The surface covered by this nanobody combined two strands, the alanine-rich loop between them, and a neighbouring stretch of helix and loop. It belongs to a Pseudomonadaceae protein described as phage tail assembly chaperone E, or 41 or 14.

The target sequence, possibly a single domain: MLQDELTITLSKPITIGAGDAALVYEKLELREPTAGELEKASRADTSVGVAINLIQMIAKIPRAAAEKIGQRDLARANEFFGAFTSGQSAAEAGQS

The starting nanobody: QVQLQESGGGLVQAGGSLRLSCAASGRTLRDDIMGWFRQAPGKEREFVAAIDYSGSVTNYADSVKGRFTISRDNAKNTVYLQMNSLKPEDTAVYYCAAEDVSNDPGSTRYWGQGTQVTVSS

Predicted structure:
């Protein structure tokens, strides 16, 4: 059945920032995007950039963190987003 | 250029509480890790707490966990440090810091001028 939310535990935690002040991101908390979020994410120059934008907005993490997401975890996020539509989702647009 | 101005320091009895504020000017801090560091006389500056723009991802030094809380109000471009159950070893100059991570790993850290916190026994 369609899941409304998904928490992805990152296969490798992402560290952003320097030294002792660094912040560690261990999970992505995802939900169904709004139409506005899909539109804004779709402004990226590349299909991967669209996915990064969408995760950045929905999971509420810095761009630098979103850019460090491993391909395995990115694929899980894209599968989740694609489940909400059969056509023009940001994840499916990024694959076109 | 970002400018950081700390306030709220002072003299307080052990076991007391104090709230520090850090007002940022010059730019909006959307991609910054904001934080607090402290430096006691004769010691190196040490990390206290950090918070991302969302307010939901934080980090604390072990010595302050459970006693200090970092928070931020993005509408006011201001970061707070609520310090509870203060101990004499918390005595230090407290510095606000902003780390611009938009170009990580080439991030840049900016410092305020500091505010004195003195905890008497």
């Amino acid at each position: 059945m369609l899941q409304d939310e998904l928490t992805i535990t990152l296969s490798k935690p992402i560290t952003i920032g320097a030294g002792d002040a660094a912040l560690v991101y261990e999970k992505l908390e995802l939900r169904e995007p709004t139409a506005g979020e899909l539109e804004k994410a779709s402004r990226a120059d590349t299909s991967v950039g669209v996915a990064i934008n969408l995760i950045q907005m929905i999971a509420k993490i810095p761009r630098a963190a979103a850019e460090k997401i491993g391909q395995r975890d990115l694929a899980r996020a894209n599968e989740f987003f694609g489940a909400f539509t059969s056509g023009q989702s940001a994840a499916e647009a990024g694959q076109s | 250029q970002v400018q950081l101005q700390e306030s709220g320091g002072g003299l307080v009895q052990a076991g007391g509480s104090l709230r520090l504020s850090c007002a940022a000017s010059g730019r909006t801090l959307r991609d910054d890790i904001m934080g607090w560091f402290r430096q006691a006389p004769g010691k190196e500056r040490e990390f206290v707490a950090a918070i991302d723009y969302s307010g939901s991802v934080t980090n604390y030094a072990d010595s302050v966990k459970g006693r200090f809380t970092i928070s931020r109000d993005n509408a006011k471009n201001t970061v707070y440090l609520q310090m509870n159950s203060l101990k004499p070893e918390d005595t230090a100059v407290y510095y606000c810091a902003a780390e611009d991570v938009s170009n990580d790993p080439g991030s840049t850290r900016y410092w305020g001028q500091g505010t004195q916190v003195t905890v008497s026994s």

All structures and binding effects here were predicted by a model, and experiments might show something different. Numbering runs sequentially along each chain and follows no antibody scheme. Every substitution was made in the binder, on the best design so far, called the parent sequence.

The first variant combined A to D at position 50 in CDR2 with R to F at position 109 in CDR3, and was predicted to destabilize the complex. A50 had rested against the target's A21, and R109 had hydrogen-bonded to the backbone of its A18. The variant could not be placed reliably, so its contacts offered no explanation.

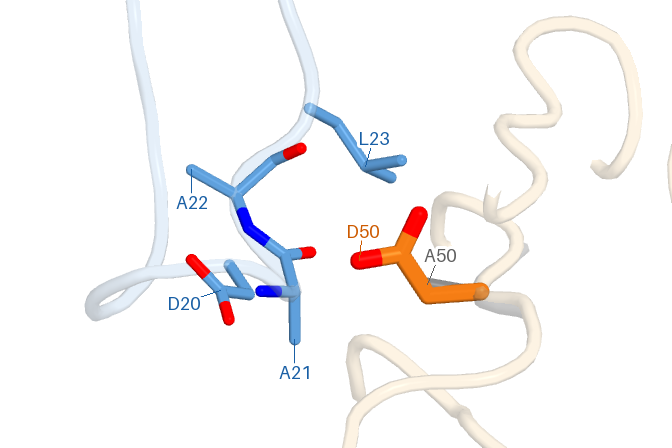
A to D at position 50, overlaid on the parent's pose near target D20, A21, A22 and L23, with the old side chain gray, the new one orange and target residues blue. These views use one predicted model apiece and draw its polar contacts as dashes; a bond that most other predictions lack is treated as absent in the text.

Changing I to F at position 51 and T to I at position 58 was also predicted to destabilize the complex. Both original CDR2 residues only grazed target L23; F51 still did, while I58 made no lasting contact. Further away, the binder's D104 lost its salt bridge to target K68 and sat near the like-charged E67, a plausible cost that neither substitution could be blamed for alone.

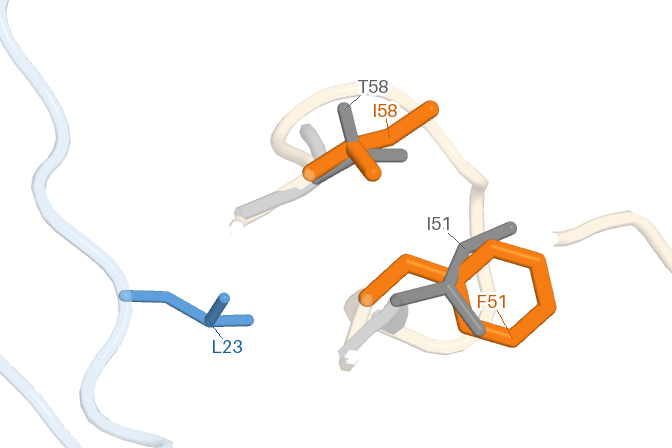
I to F at position 51 and T to I at position 58, with target L23.

In CDR1, I to M at position 33 gave a predicted loss of stability. Isoleucine had contacted both I16 and L23 on the target's strands, whereas methionine kept only L23. The branched side chain probably fitted this hydrophobic pair better than the flexible one.

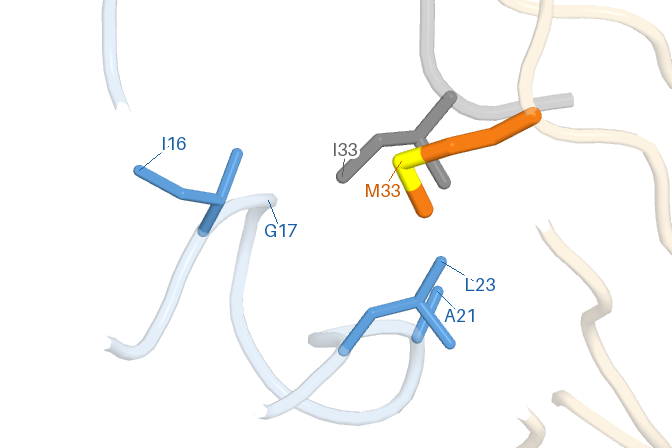
I to M at position 33, with target I16, G17, A21 and L23.

The substitution of I to R at position 51 was predicted to stabilize the complex, and this variant became the parent sequence. Arginine, like isoleucine, hardly reached target L23. The gains lay elsewhere: binder D52 met target P62, binder S54 hydrogen-bonded to the backbone of target K60, and binder V101 settled against target A64. This suggested an indirect effect on how the loops were seated.

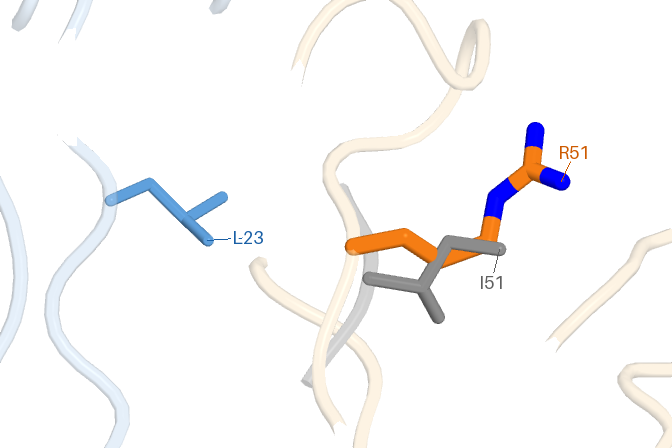
I to R at position 51, with target L23.

Next came I to Y at position 33 with E to I at position 99, a pair predicted to destabilize the complex. Tyrosine preserved the contacts with target I16 and L23. E99, however, had lain against target G17 and hydrogen-bonded to the A18 backbone, and isoleucine held neither. That loss seemed the likelier cause, although the two substitutions were not separated.

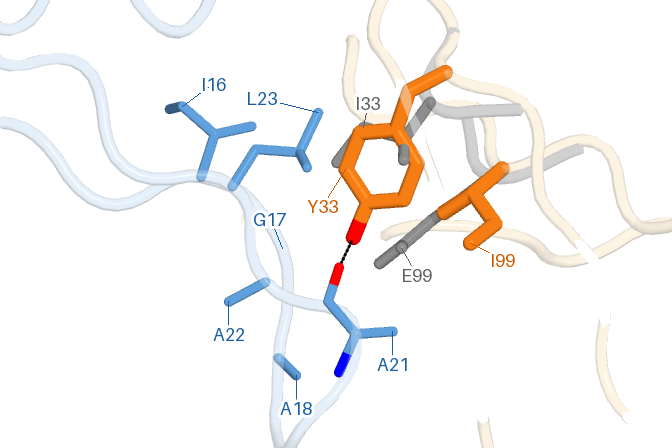
I to Y at position 33 and E to I at position 99, with target I16, G17, A18 and L23.

A variant carrying D to Q at position 31 and V to I at position 57 lowered the predicted stability of the complex. Q31 retained a hydrogen bond to the backbone of target R63 but dropped the one to Q56. I57, despite its extra carbon, touched only L23 and Y25 on the target strand, where valine had also reached V24.

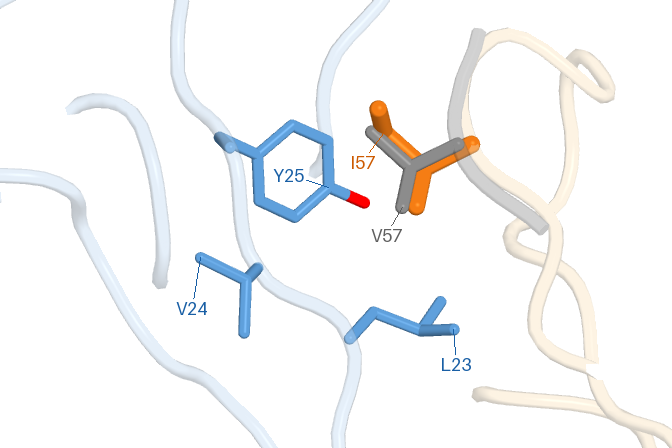
V to I at position 57, with target L23, V24 and Y25.

Together, V to A at position 57 and S to T at position 107 were predicted to stabilize the complex, and both were carried forward. Alanine kept target L23 and Y25 while giving up V24, and residue 107 only brushed target A18 before and after. The contacts did not explain the gain, though a smaller residue at 57 may have sat more comfortably against the strand.

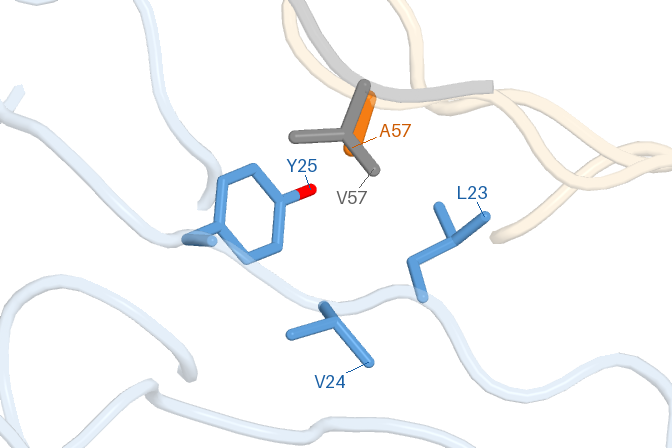
V to A at position 57, with target L23, V24 and Y25.

On this new parent sequence, D to I at position 52 was predicted to destabilize the complex. Aspartate had nestled among target L23, Y25 and P62, hydrogen-bonding to the tyrosine. Isoleucine, whose side chain cannot form such a bond, lost Y25 altogether. The binder's S54 and S56 also lost their bonds to the backbone of target K60, so D52 probably helped position this part of CDR2.

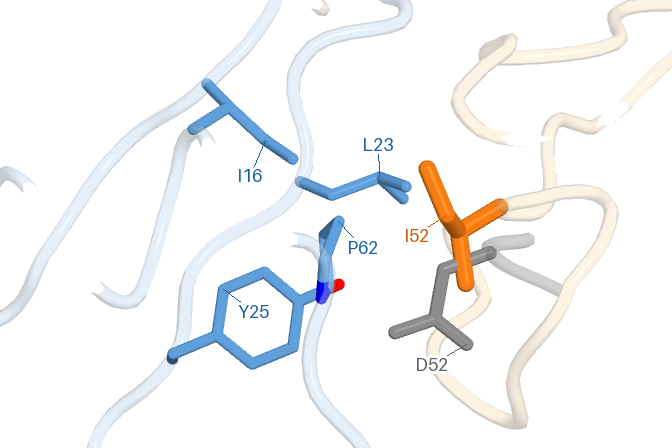
D to I at position 52, with target I16, L23, Y25 and P62.

Reversing a charge, R to E at position 30, left predicted stability essentially unchanged. Neither residue made a persistent contact with the target, which fitted that indifference, and the parent sequence was retained.

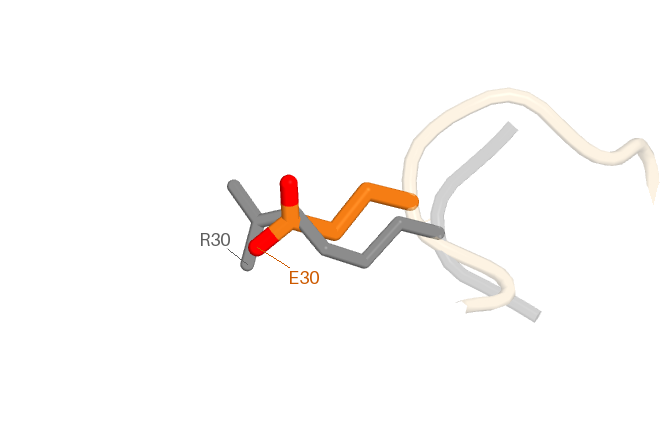
R to E at position 30, with no target residue near enough to draw.

With S to T at position 54, the prediction was again neutral, and serine stayed. Both residues leaned on target K60 and hydrogen-bonded to its backbone, so the added methyl group apparently contributed little.

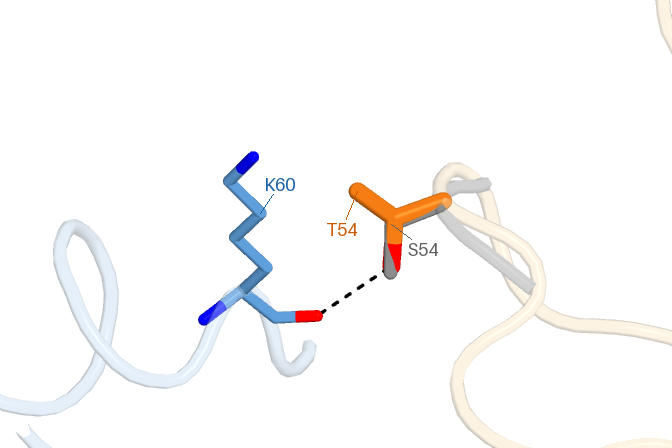
S to T at position 54, with target K60.

Pairing R to S at position 30 with the reversion of R to I at position 51 was predicted to destabilize the complex. S30 only skimmed target P62 and residue 51 remained peripheral, but binder D52 lost its contact with target L23. Although two residues changed, the result agreed with an indirect supporting role for R51.

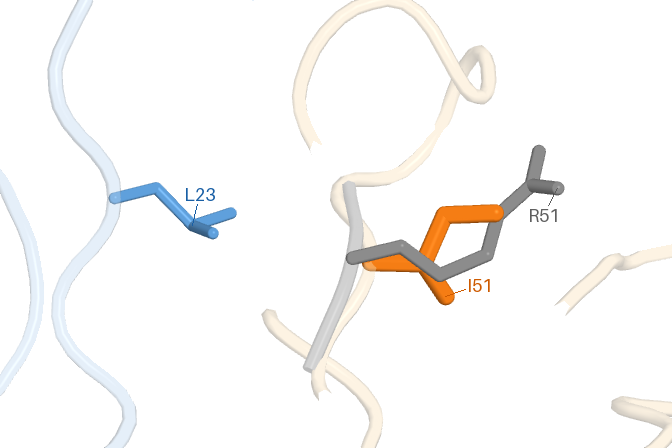
R to I at position 51, with target L23.

When D to I at position 52 was combined with N to F at position 59, the predicted destabilization was large. The variant had no dependable binding geometry to inspect. In the parent sequence, D52 had bonded to target Y25 and N59 to the backbone of target D20 and A22, so the hydrophobic replacements presumably removed two polar anchors at once.

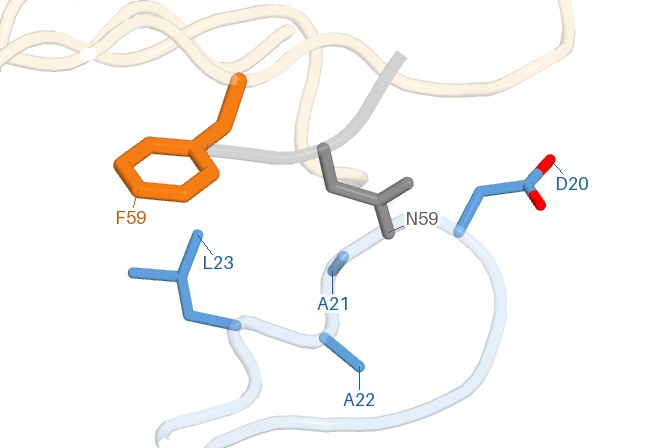
N to F at position 59, with target D20, A21, A22 and L23.

On its own, A to I at position 57 was predicted to destabilize the complex. Isoleucine touched the same target residues as alanine, L23 and Y25, while binder V101 came away from target A64. The added bulk may have shifted the nanobody without gaining a new partner.

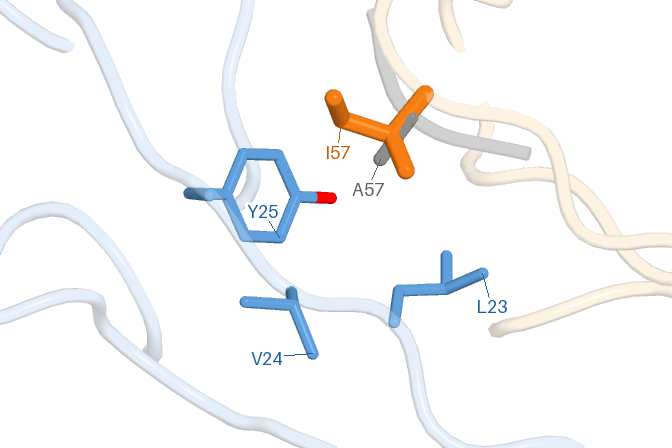
A to I at position 57, with target L23, V24 and Y25.

The variant with D to N at position 52 and S to A at position 56 was predicted to destabilize the complex severely. Asparagine still bonded to target Y25 but no longer lay against L23 or P62. Alanine, lacking a hydroxyl, lost the hydrogen bond to the backbone of target K60. Either change could have dominated, but keeping the tyrosine bond was evidently not enough.

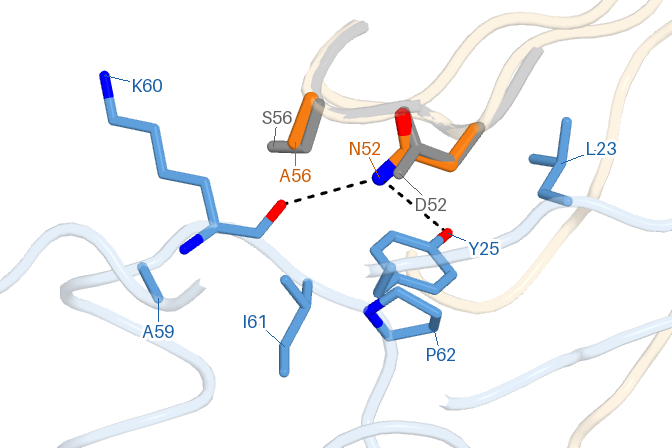
D to N at position 52 and S to A at position 56, with target L23, Y25, K60 and P62.

In CDR3, E to R at position 99 reduced the computed stability of the complex. Arginine lost the bond to the backbone of target A18 and scarcely met G17. The binder's R109 also let go of A18, while its F37 and D52 lost contact with target A21 and L23, respectively. A long cation close to R109 may have disturbed the whole grip on the loop.

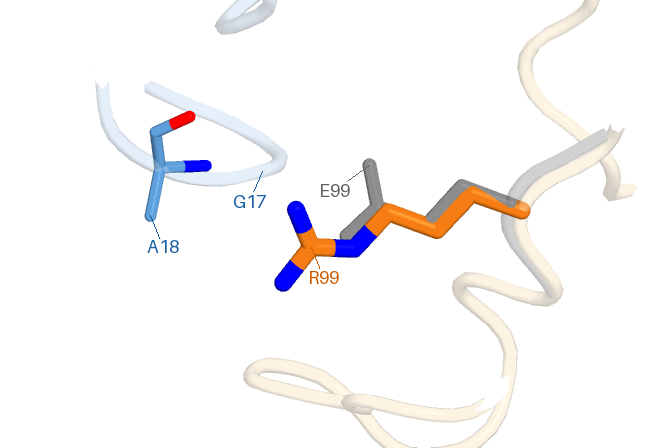
E to R at position 99, with target G17 and A18.

Changing S to T at position 56 was predicted to stabilize the complex, and threonine entered the parent sequence. It kept the hydrogen bond to the backbone of target K60 and added packing against Y25 and I61, plausibly through its methyl group. This apparently outweighed the loss of the bond from binder S54 to the same backbone.

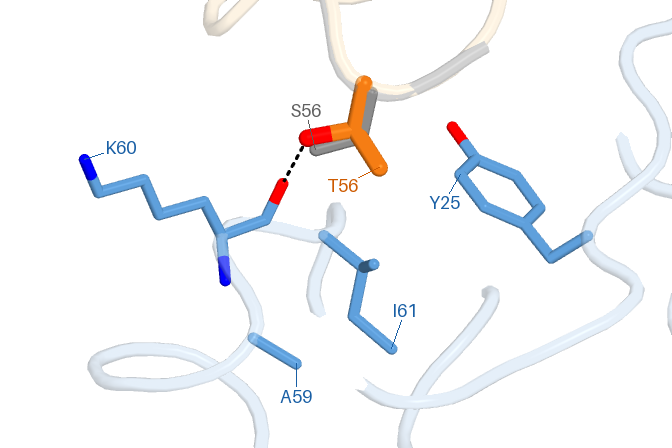
S to T at position 56, with target Y25, A59, K60 and I61.

For N to D at position 59 with D to S at position 104, the prediction was a destabilized complex. D59 lost the backbone hydrogen bonds to target D20 and A22, perhaps because aspartate lacks the amide donor and brings a negative charge near D20. S104 could not maintain the salt bridge to target K68. Both losses may have mattered.

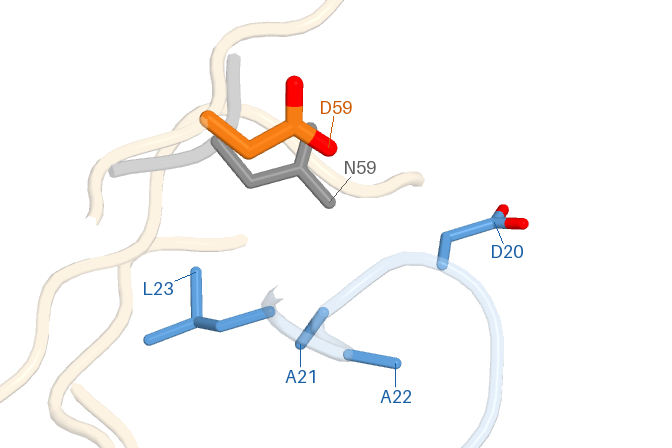
N to D at position 59, with target D20, A21, A22 and L23.

Substituting A to L at position 57 was predicted to destabilize the complex strongly. Leucine reached target V24 as well as L23 and Y25, but binder T56 lost its contact with Y25, and binder V101 moved from target A64 to I16. As with isoleucine, a larger residue here seemed to unseat other parts of the interface.

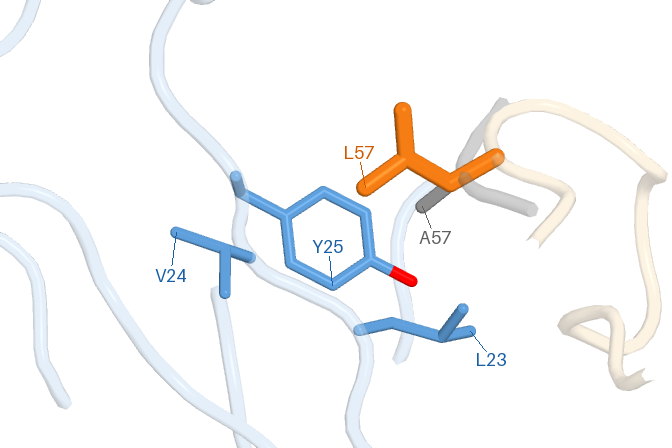
A to L at position 57, with target L23, V24 and Y25.

The best design overall carried I to R at position 51, S to T at position 56, V to A at position 57 and S to T at position 107. It was predicted to form a far more stable complex than the starting nanobody, with a confidently modelled interface.

Its sequence: QVQLQESGGGLVQAGGSLRLSCAASGRTLRDDIMGWFRQAPGKEREFVAARDYSGTATNYADSVKGRFTISRDNAKNTVYLQMNSLKPEDTAVYYCAAEDVSNDPGTTRYWGQGTQVTVSS

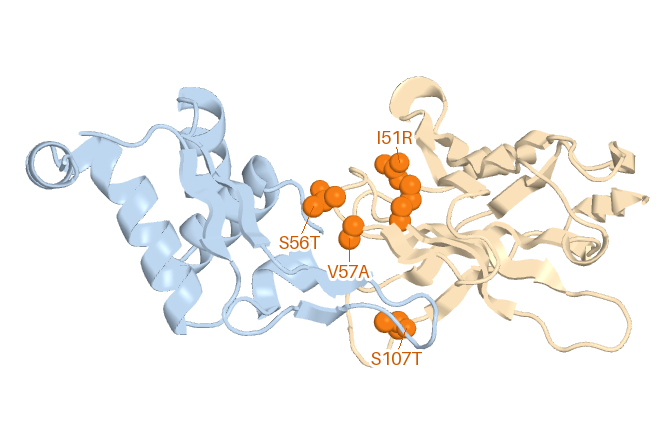
The whole final complex, with the target pale blue, the binder pale orange and the side chains that differ from the start as orange spheres.

Taken together, the predictions favored a binder that hydrogen-bonded to the target's exposed backbone and fitted compact side chains against its strands. CDR2 carried much of the interface: aspartate at 52 against target Y25, serine or threonine at 54 beside K60, threonine at 56 for both bonding and packing, a small alanine at 57, and asparagine at 59 for the backbone of D20 and A22. Arginine at 51 appeared to help indirectly.

Around that core, the favored design kept I33 on the target's I16 and L23, E99 and R109 on the backbone of its A18, and acidic residues at 31 and 104 facing its R63 backbone and K68. Binder F37, F47 and A50 surrounded target A21, though none was varied alone. The predictions argued against bulk at 57, methionine at 33, arginine at 99, and hydrophobic replacements for the polar anchors, most clearly at 52.